Shaping a nanobody against a DUF2007 domain

The surface our nanobody covers has two parts: the exposed edge of a β-strand, and a helix near the C-terminus that begins with glutamates and turns hydrophobic. It belongs to a DUF2007 domain-containing protein from Thermoplasmata. Every structure and binding effect here is computed rather than measured.

The target sequence: MVYAIFRIEPSNAAKINDVLKDELANRQSVLTRDAGSLGMDGNALYFKVEGSEQGVERAAEILKENGGGVKMPESEAAAINRKIIEEEENAADGMGMIFG

The starting nanobody: QVQLVESGGGSVQAGGSLRLSCAASGNINNFLFMGWFRQGPGKEREGVASILISRDRTYYTDSVKGRFTISQDNAKNTIYLQMNSLKPEDTAMYFCAGVINFGPASSGIESFAYWGRGTQVTVSS

Computed backbone of the complex, before any changes:
Amino acid sequence: MVYAIFRIEPSNAAKINDVLKDELANRQSVLTRDAGSLGMDGNALYFKVEGSEQGVERAAEILKENGGGVKMPESEAAAINRKIIEEEENAADGMGMIFG
Amino acid sequence: QVQLVESGGGSVQAGGSLRLSCAASGNINNFLFMGWFRQGPGKEREGVASILISRDRTYYTDSVKGRFTISQDNAKNTIYLQMNSLKPEDTAMYFCAGVINFGPASSGIESFAYWGRGTQVTVSS
Repeated sequence: MVYAIFRIEPSNAAKINDVLKDELANRQSVLTRDAGSLGMDGNALYFKVEGSEQGVERAAEILKENGGGVKMPESEAAAINRKIIEEEENAADGMGMIFG
Repeated sequence: QVQLVESGGGSVQAGGSLRLSCAASGNINNFLFMGWFRQGPGKEREGVASILISRDRTYYTDSVKGRFTISQDNAKNTIYLQMNSLKPEDTAMYFCAGVINFGPASSGIESFAYWGRGTQVTVSS
């Protein structure tokens, strides 16, 4: 499995919907987090797509074509992905306490 | 402002099945978790099932494990609760809920900031 992270300006948030409507790209795991939820400065959105190489590549094509966002370079994407994973792991621990 | 709307509740005999739906007015991929809670007569609201949206990872309270299944359809911005082998003690108002983020220290039911109005499920013996 591979992933990509796209930086999305808030004014372009609706353009993510073109990814969600595409039958190939919408089969991938997707997540949108704002900068504040990841403990980052600014107001950008971070859109993560994870799955098959073909599906992730399709999402990138759509966002390039619609001008919705910029694919992040590998090192920056990795740093943001670590923050996302940490948030998911912390939240999962909390859910285990609520639901068992 | 995202709204959550439940449907699919009703009356059923013990042993029967129901499927609840919760439609969101926005993208559910903005939620970290979505889930189902219930409140029976004279009881406090309790968690039933939840799903970590990005990972499709599910959590269940012990009393429903093996009988209930939570699932999602991202294209329809909807989560579901398939309820099988229903018992009279499952009778409750069922609520859909969501959380966008927990913040640094939050992990409780209080973190679920988005709630539907609920749908009634009644299981007769």

Numbering runs sequentially along each chain, without antibody conventions. Mutated residues always belong to the binder, and the partners they touch belong to the target. Each round mutates the incumbent, our best design so far.

We begin with L52T and S54D in CDR2, and G108S in CDR3. L52 rests on target E88, S54 hydrogen-bonds to E88 and S29 and touches L31, and G108 grazes I98. Predicted binding is much weaker, and the starting design stays. The model cannot place the variant reliably. An aspartate beside target E88 could be repelled, though the three changes are not separated.

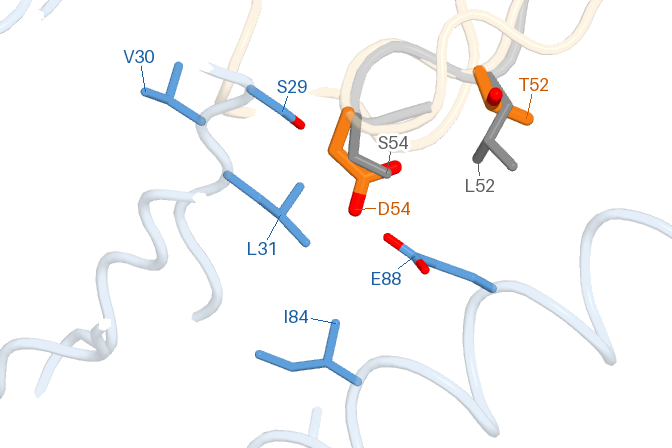
S54D and L52T, overlaid on the earlier pose near target S29, L31 and E88, with old side chains gray, new ones orange and target residues blue. Only one of the repeated predictions is pictured each time, with dashes for its possible hydrogen bonds; the text counts only contacts that most of the models share.

Round two tries F33R in CDR1 with S50G in CDR2. F33 lies against target A91, A92 and M95, and S50 against F99. The calculation disfavors the pair, so we drop it. No dependable pose emerges; plausibly, arginine's charge is poorly accommodated on that nonpolar stretch of helix.

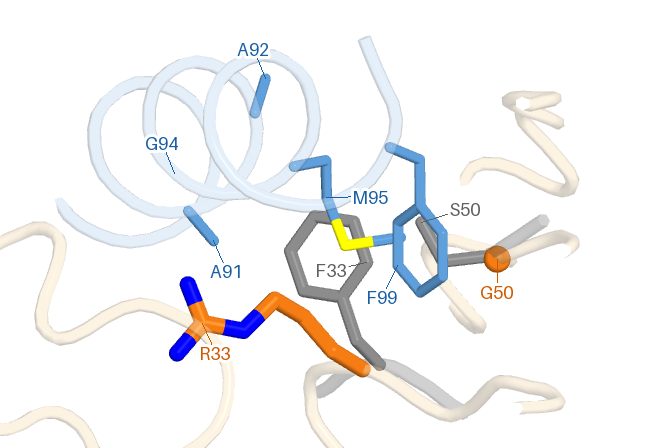
F33R and S50G beside target A91, A92, M95 and F99.

Next come N30F in CDR1 and I100V, S111A and A113D in CDR3. N30 and I100 both make backbone hydrogen bonds to target R33, while the other two have no lasting contact. Predicted affinity is higher, and all four mutations enter the incumbent. Both backbone bonds survive, and F30 now covers target T32 and L45. Binder F102 also gains target N90, and binder F112 gains F99. Extra burial may help, but no single mutation can claim the gain.

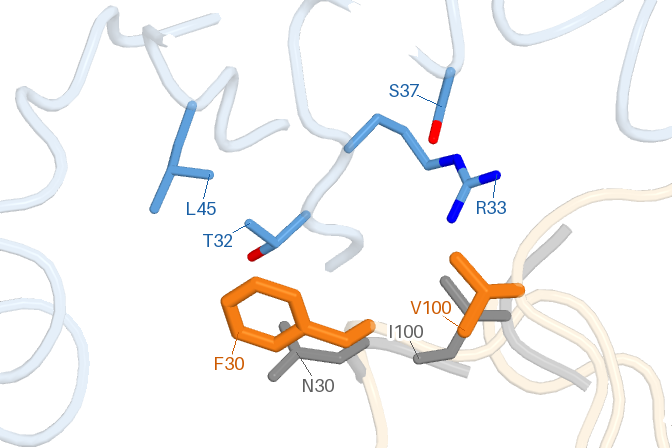
N30F and I100V near target T32, R33 and L45.

Round four pairs N29T with Y59Q. N29 touches target V30 and pairs backbone to backbone with T32, and Y59 lies over M95, G96 and F99. Predicted binding is about the same, and the incumbent holds. The threonine keeps the pairing, adds a hydrogen bond to T32, and reaches L20 and L31. The glutamine trades the ring's packing for a bond to the G96 backbone. Gains and losses may cancel.

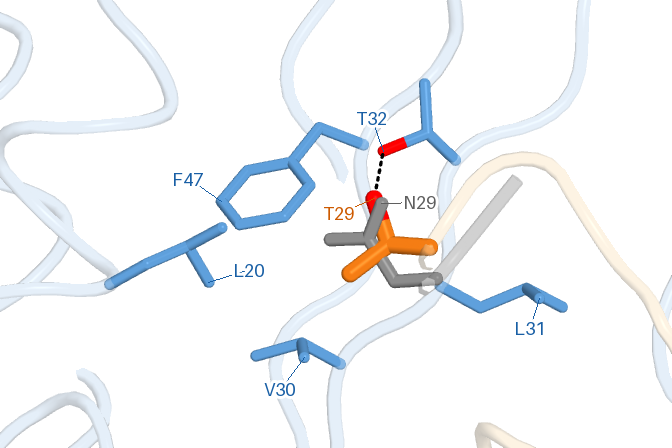
N29T among target L20, V30, L31 and T32.

Now take N27K, F31Y, S50N and N101F. N27 hydrogen-bonds to target N17 and touches L20, F31 skims L31, S50 meets F99, and N101 bonds to S37. By the model, this variant is far less likely to bind, and it is set aside. Without a trustworthy pose, we can only suspect disrupted hydrogen bonds or crowding by larger side chains.

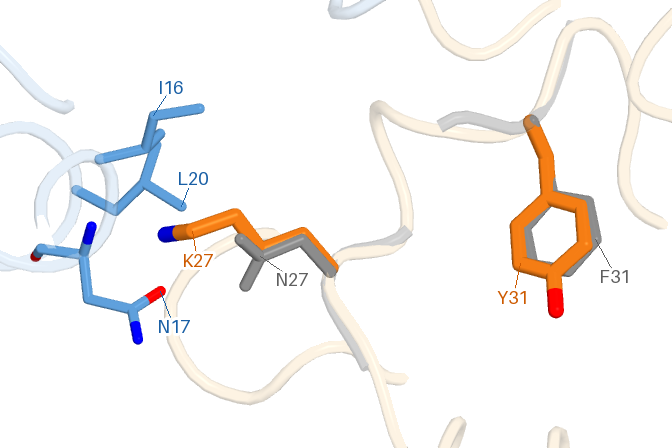
N27K and F31Y, overlaid on the earlier pose near target I16, N17 and L20.

Round six combines F30N with S107V. F30 covers target T32 and L45, while S107 has no regular partner. Predicted affinity is essentially unchanged, and we keep the incumbent. The restored asparagine loses that packing but retains the backbone bond to R33, and V107 finds no steady contact. So the ring at position 30 looks dispensable, which cautions against crediting it for round three.

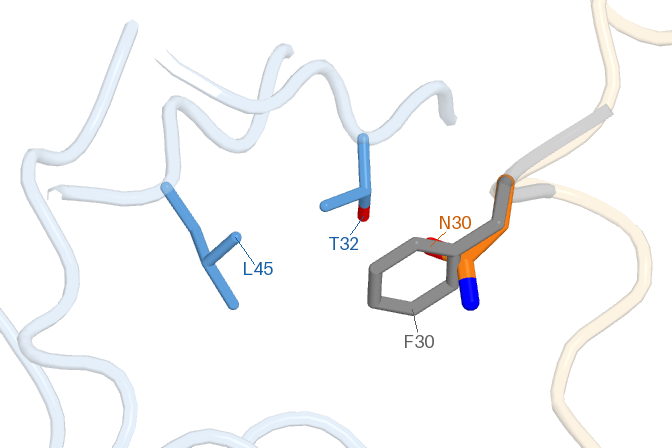
F30N beside target T32 and L45.

In round seven we have F31Q, S54R and F102L. F31 is only just in reach of target L31, S54 bonds to S29 and E88, and F102 spreads across N90, A91, G94 and M95. The calculation strongly disfavors the set, and none is kept. The binder's placement is uncertain. Arginine may be too large for the serine's niche, and leucine may cover the helix less well than a flat ring.

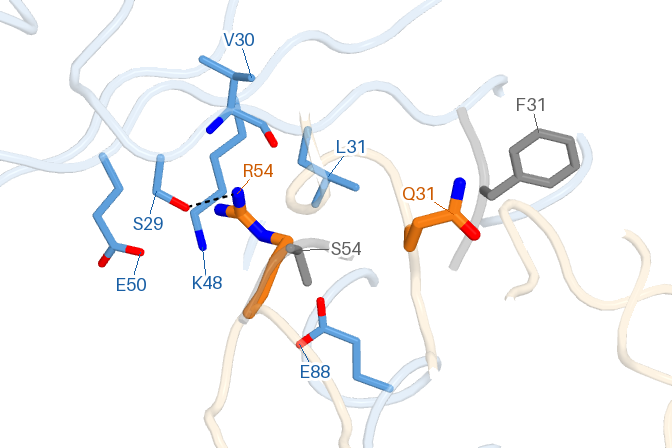
S54R and F31Q near target S29, L31, E50 and E88.

Round eight brings F33G, S50G and V100F. F33 sits on target A91, A92 and M95, S50 on F99, and V100 bonds through its backbone to R33. Predicted binding is much stronger, and this triple becomes the incumbent. Both glycines scarcely touch the target, and F100 keeps the backbone bond. Elsewhere, binder L32 gains target L31, framework F37 gains I98, and binder N29 adds a bond to the T32 backbone, although binder N101 loses its bond to S37. Removing bulk may let the helix settle more snugly. S50G also appeared in round two, so its effect has to be read with its companions.

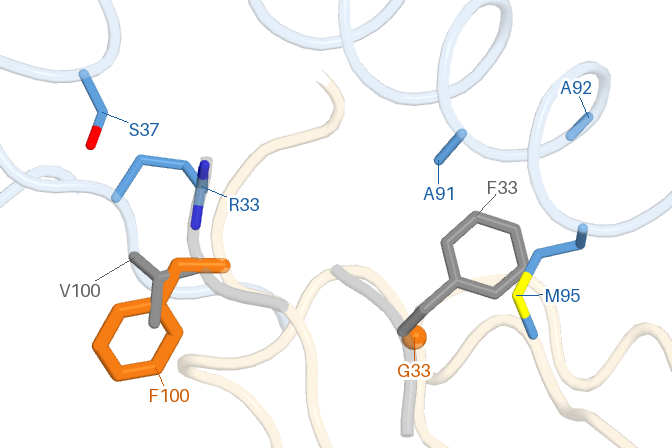
F33G and V100F with target R33, A91, A92 and M95.

We move to L32F, G50P and L52N. L32 bridges strand and helix, touching target L31, R33, E87 and A91. G50 lies just within reach of M95 and F99, and L52 now rests on A91, A92 and M95. Predicted affinity is far lower, so the incumbent stands. No convincing complex forms. Proline could distort the binder's strand, and the other two changes could spoil close nonpolar packing.

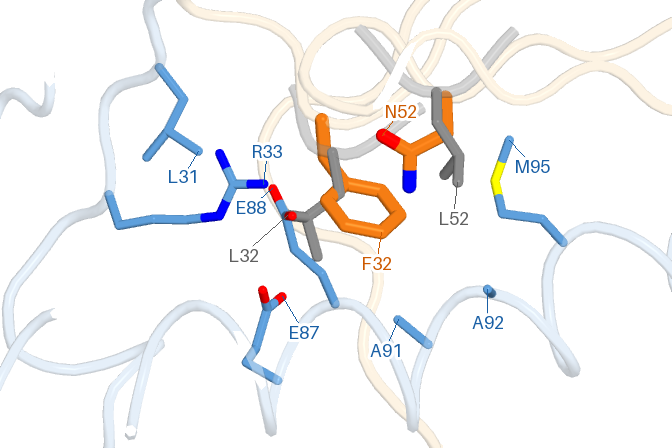
L32F and L52N near target L31, R33, A91 and M95.

Round ten tests S54W, R55K and Y59M, all in CDR2. S54 bonds to target S29 and E88, R55 bonds to S29 and forms salt bridges with E50 and E88, and Y59 covers M95, G96 and F99. The model rates binding as much less likely, and we discard them. Tryptophan touches more residues but loses the backbone bond to S29. Lysine keeps only the E50 bridge, and methionine only M95. Broader contact apparently cannot replace this polar network and the tyrosine's coverage.

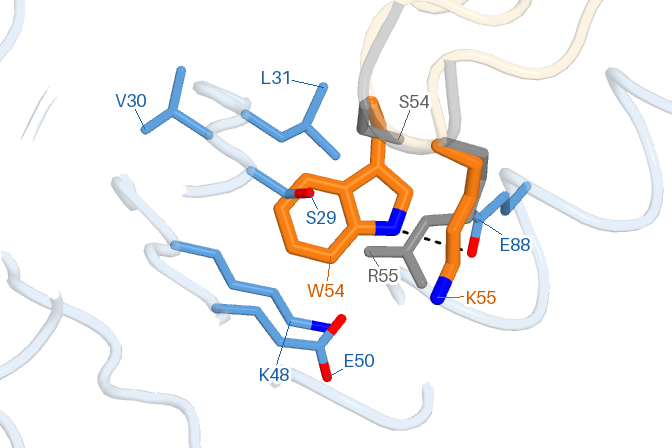
S54W and R55K among target S29, K48, E50 and E88.

Then come G33Y and F112Y. G33 hardly reaches target M95, while F112 nestles against M95, I98 and F99. This pair is heavily disfavored by the calculation and goes no further. The pose is unresolved. Tyrosine at 33 may refill space the helix now uses, and at 112 it brings a hydroxyl to a greasy patch.

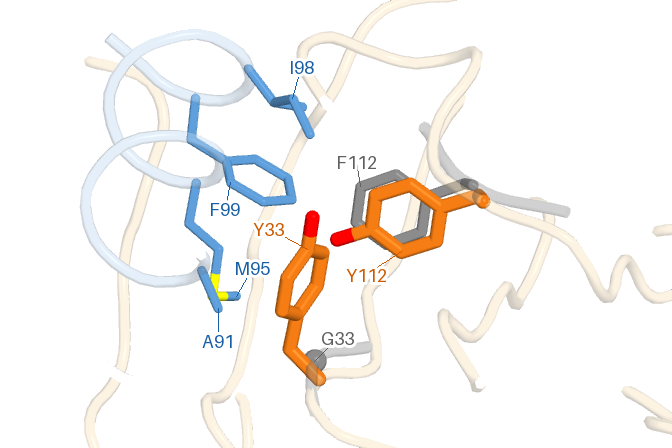
F112Y and G33Y near target A91, M95, I98 and F99.

Round twelve makes N29I, S54N, R55N and F100E. N29 hydrogen-bonds to target T32, S54 to S29 and E88, and F100 to R33, while R55 bridges E50 and E88. Predicted binding comes out far weaker, leaving the incumbent in place. Isoleucine keeps the backbone pairing but loses the other bonds to T32, and N54 retains the serine's partners. N55 forms neither salt bridge, and E100 sits near target D34, a like charge. Poorer electrostatics is a reasonable explanation.

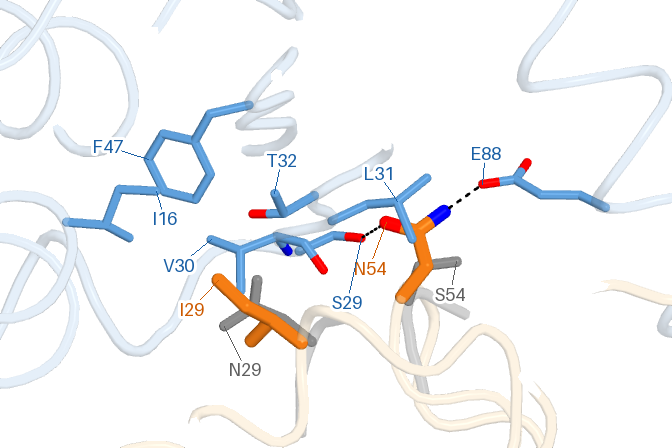
N29I and S54N near target S29, T32, F47 and E88.

Consider next F30N, F31H, L52F and F112I. F30 covers target T32 and L45, F31 brushes L31, L52 meets A91, A92 and M95, and F112 meets M95, I98 and F99. The variant is much less likely to bind, by the model, and is not retained. There is no reliable structure to inspect. Since F30N was tolerated earlier, suspicion falls on the other three, perhaps through altered shape against the helix.

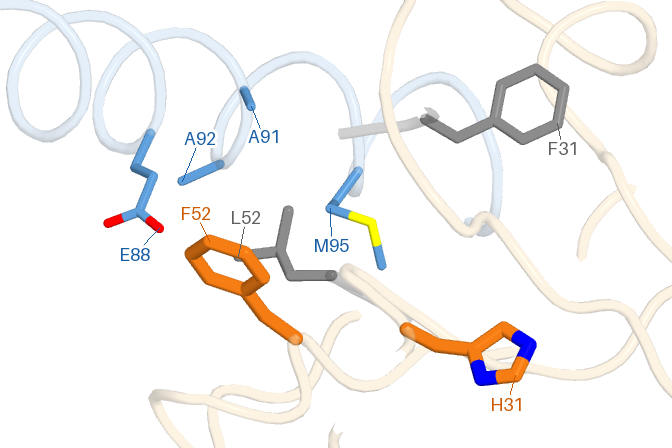
L52F and F31H near target E88, A91, A92 and M95.

Round fourteen introduces N29L and F30L. N29 touches target V30 and bonds to T32, and F30 lies on T32 and L45. Predicted affinity is much lower, and the incumbent remains. L29 keeps the backbone pairing and reaches L20 but gives up the additional T32 bonds. L30 loses L45, and binder N27 loses its bond to N17. Threonine was tolerated at 29 and asparagine at 30, so the likelier cost is a side chain at 29 that cannot hydrogen-bond.

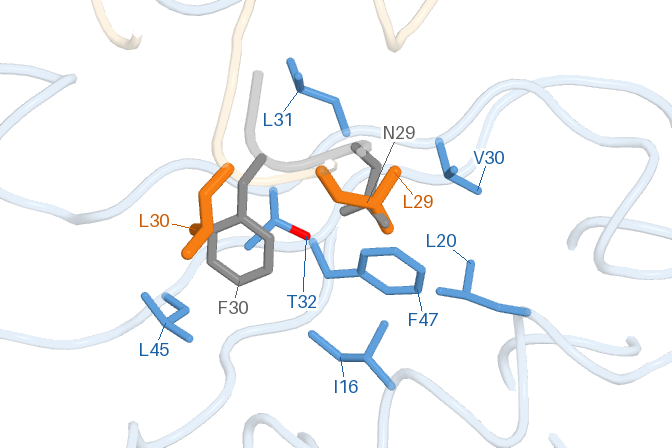
N29L and F30L near target L20, V30, T32 and L45.

In round fifteen, N29L accompanies L32N, S54A and F112Y. N29 pairs with target T32, L32 spans strand and helix, S54 bonds to S29 and E88, and F112 touches M95, I98 and F99. The calculation strongly disfavors this combination, and we leave it behind. N32 bonds to R33 and E87, but A54 loses both its hydrogen bonds and Y112 holds only I98. The backbone bonds from binder positions 29, 30 and 100 all vanish, suggesting that the grip on the strand has slipped.

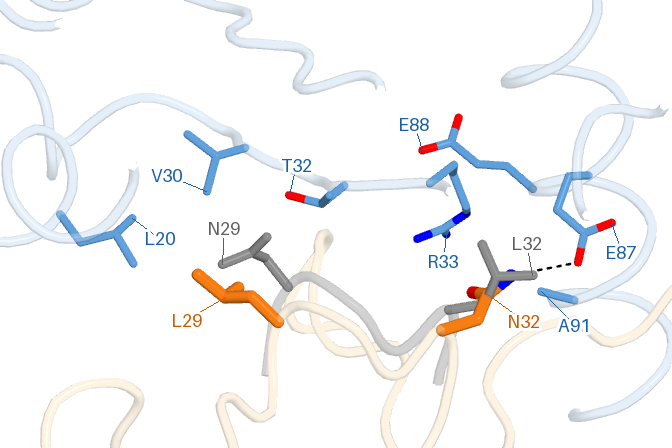
N29L and L32N near target V30, T32, R33 and E87.

Round sixteen applies V99A and F100I in CDR3. V99 has no persistent target contact, and F100 makes its backbone bond to R33. Predicted binding is stronger, and both mutations are adopted. A99 still has no steady partner, and I100, the original residue, keeps the bond. Binder N101 regains target S37, while binder L52 loses A91 and A92 and binder N29 loses one bond to T32. These contacts do not clearly explain the gain.

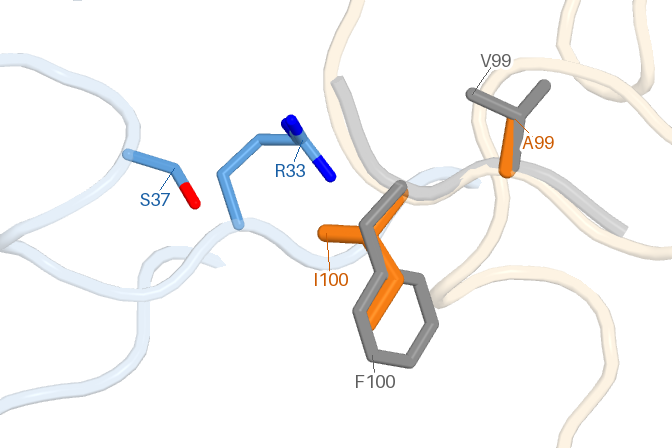
F100I and V99A near target R33 and S37.

That variant is the best overall, with a confidently modelled interface and much higher predicted affinity than the start. It carries N30F, F33G, S50G, V99A, S111A and A113D.

The final sequence: QVQLVESGGGSVQAGGSLRLSCAASGNINFFLGMGWFRQGPGKEREGVAGILISRDRTYYTDSVKGRFTISQDNAKNTIYLQMNSLKPEDTAMYFCAGAINFGPASSGIEAFDYWGRGTQVTVSS

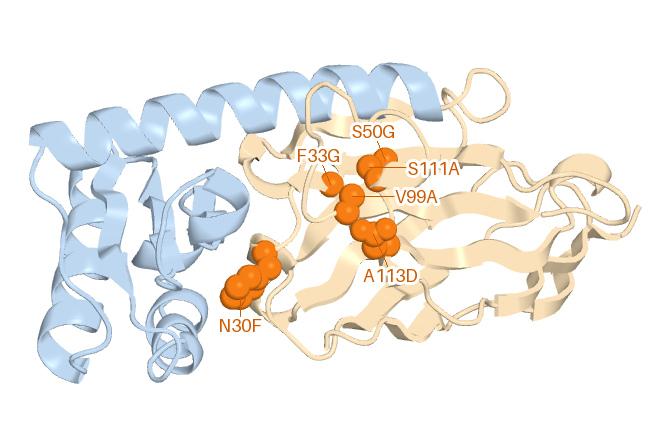
The final complex, with the target pale blue, the binder pale orange and side chains that differ from the start as orange spheres.

So what does this target want? Along its strand, the predictions favor backbone hydrogen bonds from binder positions 29, 30, 54 and 100 to target T32, R33 and S29. Position 29 seems to need a small polar side chain, while 30 is more permissive. Binder S54 and R55 suit the acidic patch at target E50 and E88, and binder N27 and N101 add bonds to target N17 and S37.

On the helix, the predictions favor nonpolar coverage of target A91, M95, I98 and F99 by binder L32, F37, Y59, F102 and F112, with glycines at 33 and 50 leaving room. They argue against bulk or charge at 33 and 54, a purely nonpolar side chain at 29, losing the arginine at 55, and replacing the phenylalanine at 112. Because these mutations came in groups, each preference remains an inference.